# Side-chain replacements in a nanobody against a DUF739 family protein

A phenylalanine, the second-to-last residue of the target sequence, lay in the middle of the modelled binding site. The target was a bacterial DUF739 family protein, or possibly one domain of it, and the binder was a nanobody.

Target sequence: MINVLKLKARLKEKDLTQVELAKKMGIDPATLNKKLNNELGETLKVAEAQMMKEILEIPNSEVIEYFFK

Starting nanobody: QVQLQESGGGLVQAGGSLRLSCTTSGFTGNIFILSWFRQAPGEEREFVGAILDIGSVTYYADSVKGRFTISRDNAKNTFYLQMNSLKTEDTAVYYCAASLTLVPVSDPYSDDMYWGQGTQVTVSS

The two are predicted to dock like this:
Amino acid sequence: MINVLKLKARLKEKDLTQVELAKKMGIDPATLNKKLNNELGETLKVAEAQMMKEILEIPNSEVIEYFFK
Amino acid sequence: QVQLQESGGGLVQAGGSLRLSCTTSGFTGNIFILSWFRQAPGEEREFVGAILDIGSVTYYADSVKGRFTISRDNAKNTFYLQMNSLKTEDTAVYYCAASLTLVPVSDPYSDDMYWGQGTQVTVSS
Repeated sequence: MINVLKLKARLKEKDLTQVELAKKMGIDPATLNKKLNNELGETLKVAEAQMMKEILEIPNSEVIEYFFK
Repeated sequence: QVQLQESGGGLVQAGGSLRLSCTTSGFTGNIFILSWFRQAPGEEREFVGAILDIGSVTYYADSVKGRFTISRDNAKNTFYLQMNSLKTEDTAVYYCAASLTLVPVSDPYSDDMYWGQGTQVTVSS
């Protein structure tokens, strides 16, 4: 499960908005928002999490805390 | 389509080692979580460990940490569970599993999990 609070804090650290993140990931911002809010049928794919890790420069030691809490 | 097949189970004495293999197919073009679970008689299926494939991260249950290692050979579409310092309480049917979506790694009931058929590991004293 995604730690949305930690993710939003990381976005602020990287001076990115959630909309800008979605654009860098190549997905619709509304779709990303639904996935981050755990809406039915909108589960984040492993490939999408890998892109988020790369874009936000999340270190390997923090992956579990961001994506699997 | 998506298929997993375990092998390498057997009988081993306590303190010994065993390596399980999971051969995968139907995963081409996707990134996935690969995991091992086990189930002893009369128990619920229990998480053992996973390769998260989000930055080459592995994660293990406390009961096996330091004794078990998960690795992968992408050229062979195979991932492994190396089990060292085996104990009688490690006796179980071991299952490999895969997910294309983020799931709680320790939850065996997630809807997006694909499962192998299981391989028996028996640790004798």

Residues were numbered sequentially along each chain, without an antibody scheme. All structures and binding outcomes described here came from computation, and none was measured.

In the starting complex that phenylalanine, target F68, was surrounded by binder I33 from CDR1, L52 and I54 from CDR2, and L102 and V105 from CDR3. CDR1 also lay against target V46 and A47, while CDR2 extended over target N60, V63 and I64. In CDR3, binder L100 and L102 formed main-chain hydrogen bonds with target V46 and L44, respectively. Each mutant was made from, and compared with, the best design so far, called the working design.

## L52→R

The L52→R mutant ranked far lower than the starting design. Leucine in this CDR2 position had rested against target F68, whereas the arginine version could not be placed reliably on the target. A long, charged side chain was probably hard to bury beside that hydrophobic surface, and leucine was kept.

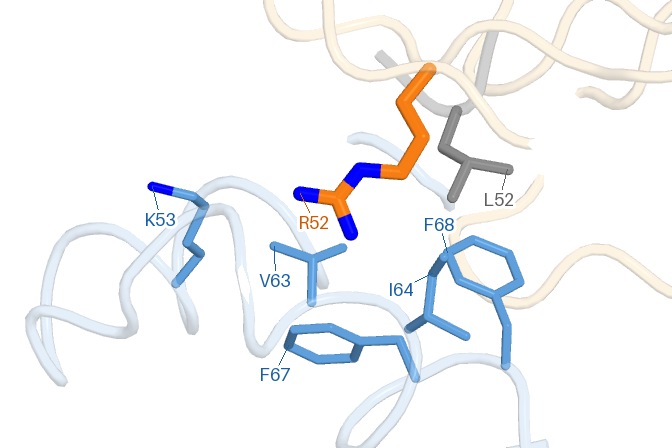
Binder L52→R overlaid on the earlier pose, with the old side chain in gray, the new one in orange, and target K53, V63, I64, F67 and F68 in blue. Only one of the repeated predictions is pictured each time, with dashes for its possible hydrogen bonds; some don't hold up in repeat predictions, and the text doesn't count them.

## I33→L

Replacing I33 with leucine in CDR1 was predicted to be tolerated, with no clear gain. Isoleucine had touched target V46 and F68, and its isomer reached only F68. Binder I54 also exchanged target F67 and F68 for Q50, and binder G55 lost its backbone hydrogen bond to Q50. These shifts had little net effect, and the replacement was not adopted.

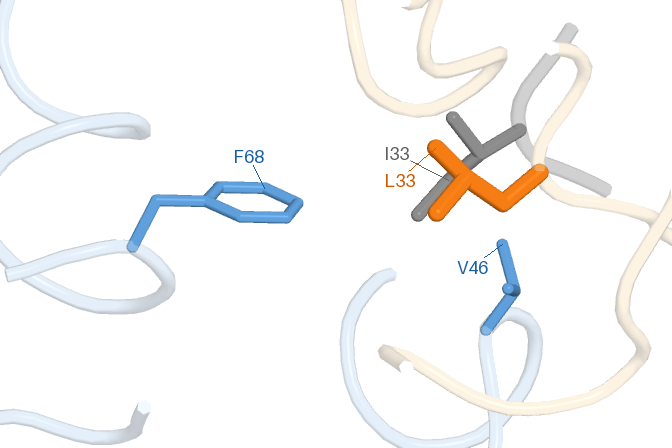
Binder I33→L beside target V46 and F68.

## I54→S

With I54→S, the nanobody was expected to be a much weaker binder. This CDR2 isoleucine had spanned target V46, A49, K53, V63, F67 and F68, and no dependable binding arrangement emerged with serine. A small, polar side chain presumably could not cover so broad and largely nonpolar a patch. Isoleucine stayed.

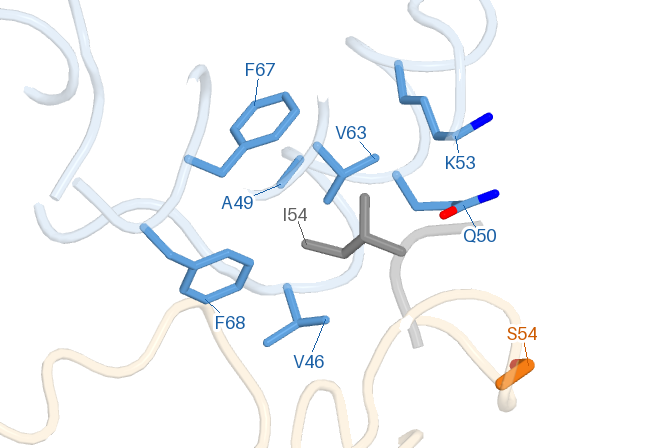
Binder I54→S superimposed on the earlier pose, among target V46, A49, K53, V63, F67 and F68.

## T101→Y

The CDR3 replacement T101→Y left the ranking about level. Threonine had lain against target T43 and K45, but tyrosine found no lasting partner, and neighbouring binder L102 lost contact with target A49. The threonine contacts therefore seemed to contribute little. The working design was unchanged.

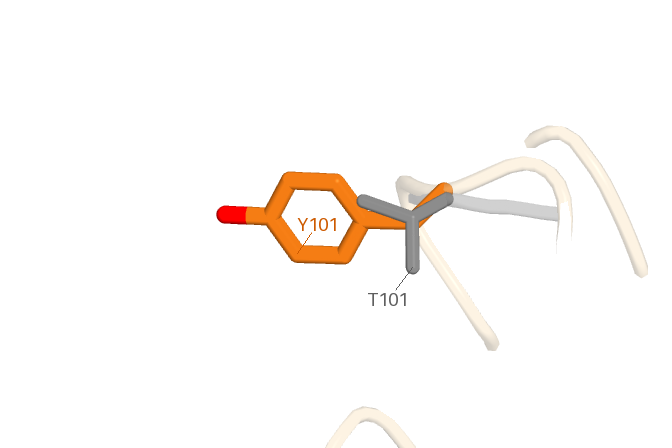
Binder T101→Y, with the old binder overlaid on the new pose and no target residue near enough to be drawn.

## V57→W

V57→W in CDR2 was predicted to be severely damaging. Valine had fitted against target N60, V63 and I64, while the mutant's position on the target was uncertain. The large indole ring may have lacked room against this helical stretch, and valine was retained.

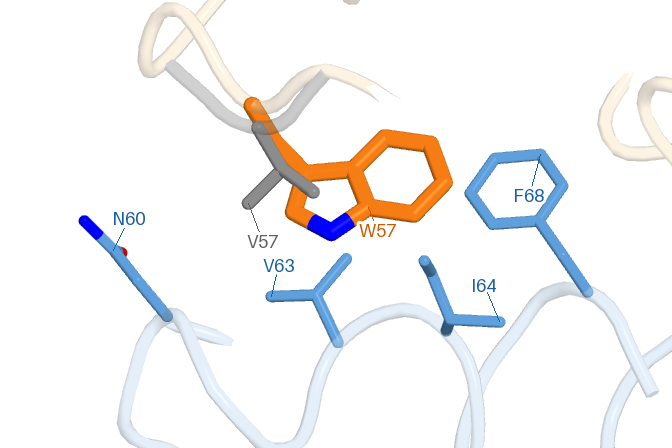
Binder V57→W set onto the earlier pose, near target N60, V63, I64 and F68.

## L102→V

The L102→V mutant ranked far higher and became the working design. Leucine at this CDR3 position had contacted target L44, V46, A49, F67 and F68. Valine, one carbon smaller, gave up V46 and A49 but kept the rest, including the main-chain hydrogen bond with L44.

Elsewhere, binder V105 gained a main-chain hydrogen bond with target F68, and binder Y59 a hydrogen bond to target K69. Binder I54 traded target F67 for Q50, binder G55 lost its bond to Q50, and binder V57 parted from target V63. A compact, β-branched residue, which favors an extended backbone, may have let CDR3 pair more closely with the target's main chain.

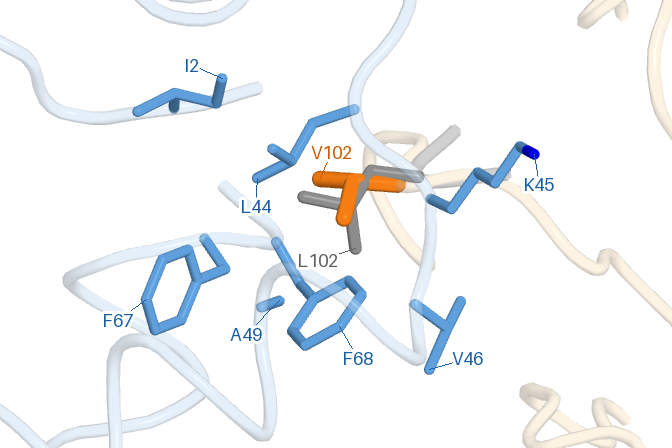
Binder L102→V among target I2, L44, K45, V46, A49, F67 and F68.

## N30→D

N30→D in CDR1 gave a poorer predicted binder than the new working design. Asparagine had made no persistent contact, whereas aspartate touched target V46 and hydrogen-bonded to its backbone. Binder F32 also came against target K45, V46 and F68, but binder I31 lost V46 and A47, and binder I33 lost V46. The new interactions apparently did not repay the loss of the isoleucine packing, and the mutant was dropped.

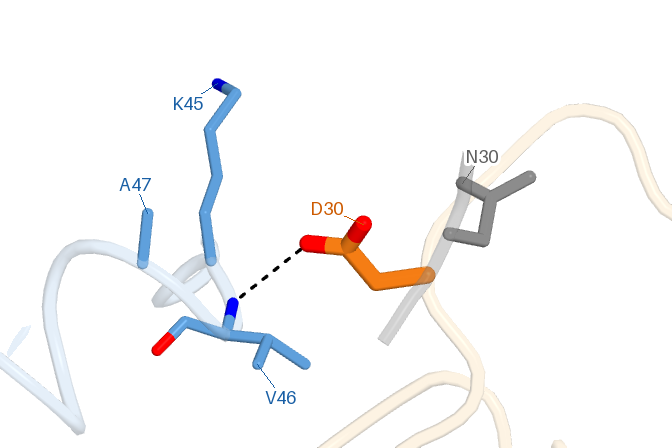
Binder N30→D near target K45, V46 and A47, with the old binder superimposed on the new pose.

## I33→V

The I33→V mutant ranked about the same as the working design. Valine preserved both of isoleucine's partners, target V46 and F68, which suggested that the extra carbon was dispensable. With nothing gained, isoleucine remained.

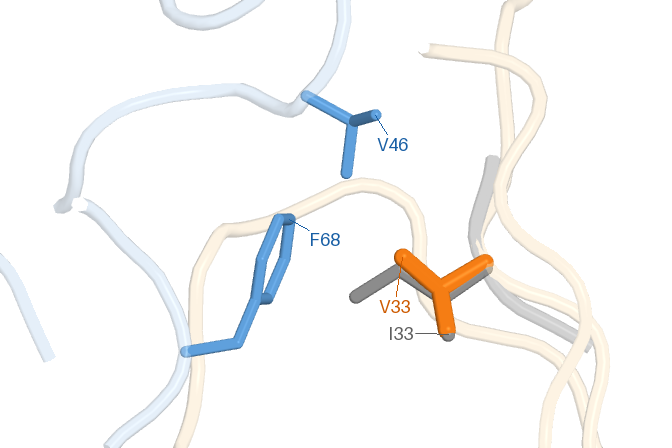
Binder I33→V next to target V46 and F68.

## V102→A

Trimming V102 to alanine was predicted to be highly damaging. Valine had sat against target L44, F67 and F68, and the alanine mutant yielded no trustworthy complex. The earlier benefit of a smaller residue thus had a limit: a lone methyl group probably left this hydrophobic pocket underfilled. Valine was kept.

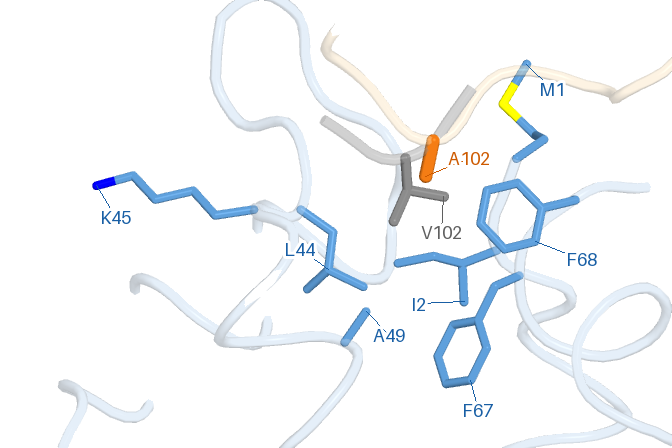
Binder V102→A with target M1, I2, L44, K45, A49, F67 and F68.

## I54→W

The I54→W mutant was expected to be a weaker binder. Tryptophan retained isoleucine's contacts with target A49, Q50, K53, V63 and F68 but lost V46, and binder L52 separated from target I64. The penalty was milder than that of serine in the starting design, suggesting that nonpolar bulk partly served this patch while isoleucine's shape suited it better. The replacement was rejected.

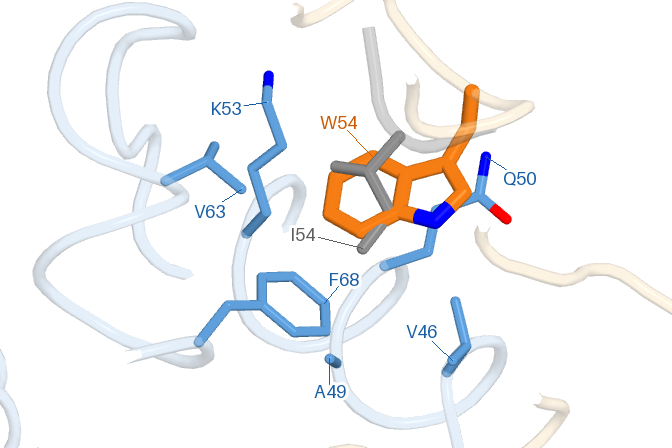
Binder I54→W among target V46, A49, Q50, K53, V63 and F68.

## I33→L in the V102 background

I33→L, now made alongside binder V102, produced no appreciable change in rank. As before, leucine held target F68 and let go of V46, so that contact alone did not appear essential. The working design kept isoleucine.

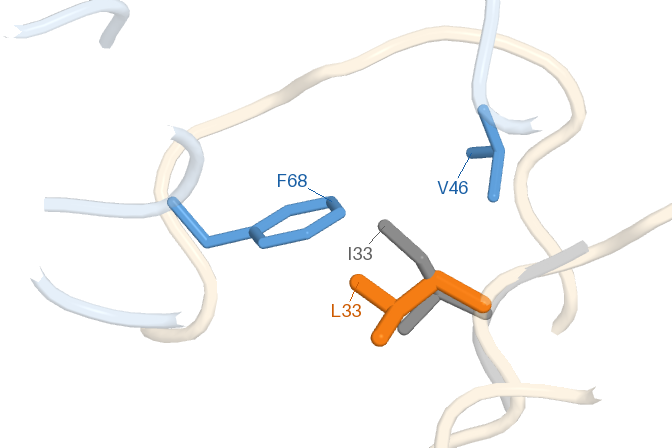
Binder I33→L shown with target V46 and F68.

## D112→Y

The CDR3 replacement D112→Y was predicted to be advantageous, and it joined V102 in the working design. Aspartate had only grazed target T43, and tyrosine made no consistent contact with the target. The contacts did not explain the improvement, although removing a negative charge or altering the loop's shape might have contributed.

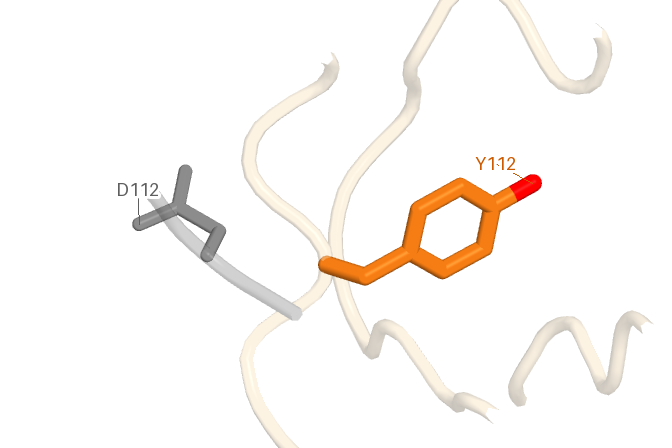
Binder D112→Y, with the old binder set onto the new pose and no target residue close enough to appear.

## V102→F

With V102→F, the design ranked far lower. Phenylalanine added target K45, V46 and A49 to valine's partners but lost the main-chain hydrogen bond with L44. Binder I31 left target V46 and A47, and binder I33 left V46. Meanwhile binder F32 met target V46 and F68, and binder D53 gained a backbone hydrogen bond to target Q50. The ring probably wedged the CDR3 backbone away and disturbed CDR1, at a cost that wider contact could not offset. Valine stayed in place.

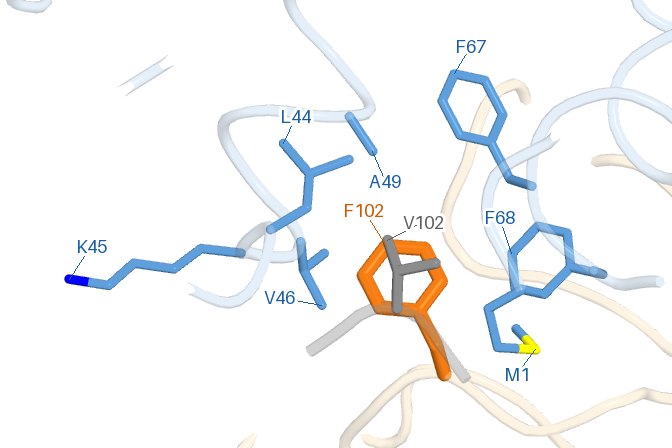
Binder V102→F among target M1, L44, K45, V46, A49, F67 and F68.

## L52→I

L52→I was predicted to be tolerated, ranking level with the working design. Both isomers lay against target I64 and F68, so the position of the branch seemed unimportant for an aliphatic residue of this size. The replacement was not carried forward.

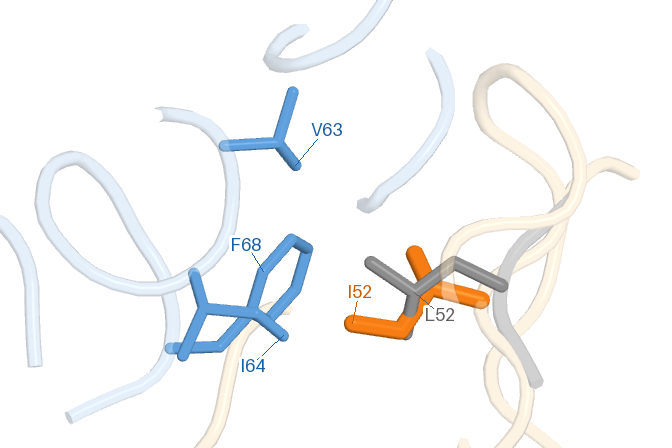
Binder L52→I beside target V63, I64 and F68.

## I31→Y

The I31→Y mutant was neither a better nor a poorer predicted binder. Tyrosine maintained isoleucine's contacts with target V46 and A47 and extended to Q50. There appeared to be room for a ring at this CDR1 position but no reward for it, and isoleucine was retained.

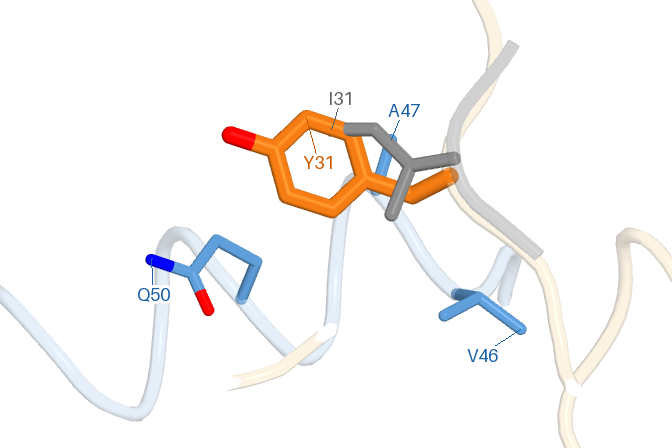
Binder I31→Y beside target V46, A47 and Q50.

## L52→F

Replacing L52 with phenylalanine gave a poorer predicted binder. The ring touched target I64 and F68, just as leucine had, so the contacts alone did not account for the decline. Together with the arginine and isoleucine mutants, the result suggested a space suited to a medium-sized aliphatic side chain. Leucine remained.

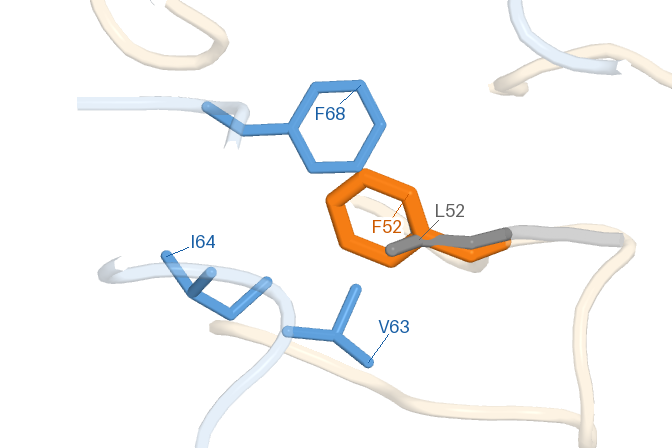
Binder L52→F near target V63, I64 and F68.

## The design carrying L102→V and D112→Y

The best design overall differed from the start by L102→V and D112→Y. It was expected to be a much stronger binder than the starting nanobody, and its interface was modelled with confidence.

Final nanobody: QVQLQESGGGLVQAGGSLRLSCTTSGFTGNIFILSWFRQAPGEEREFVGAILDIGSVTYYADSVKGRFTISRDNAKNTFYLQMNSLKTEDTAVYYCAASLTVVPVSDPYSDYMYWGQGTQVTVSS

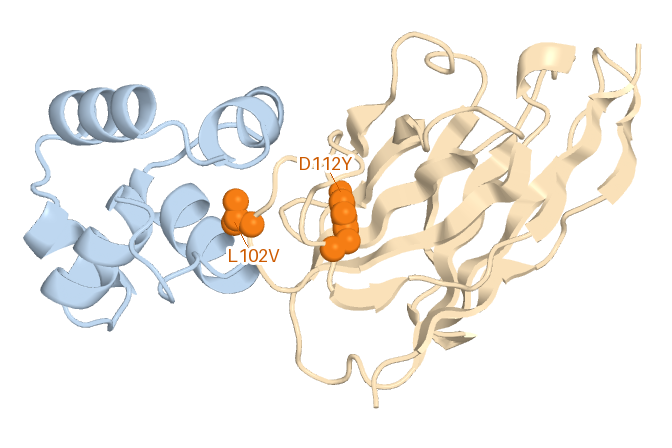
The whole final complex, with the target in pale blue, the binder in pale orange, and the side chains from L102→V and D112→Y as orange spheres.

## What the predictions favored

The predictions favored closely fitting aliphatic side chains around target F68, with binder positions 52, 54, 57 and 102 carrying the interface. Valine was the best residue tried at 102, and isoleucine at 54. Position 52 accepted leucine or isoleucine, and valine far outranked tryptophan at 57. Main-chain hydrogen bonds accompanied this packing, joining binder L100, V102 and V105 to target V46, L44 and F68, respectively.

Other binder positions were more permissive. Position 33 took isoleucine, leucine or valine, and positions 31 and 101 tolerated tyrosine. At 112, tyrosine was preferred to aspartate without any evident contact.

The replacements to avoid were aromatic rings at 52, 54, 57 and 102, arginine at 52, and the undersized serine at 54 and alanine at 102. Aspartate at 30 was also disfavored. Like phenylalanine at 102, it added contacts of its own while binder I31 and I33 lost their packing against target V46, and predicted binding fell.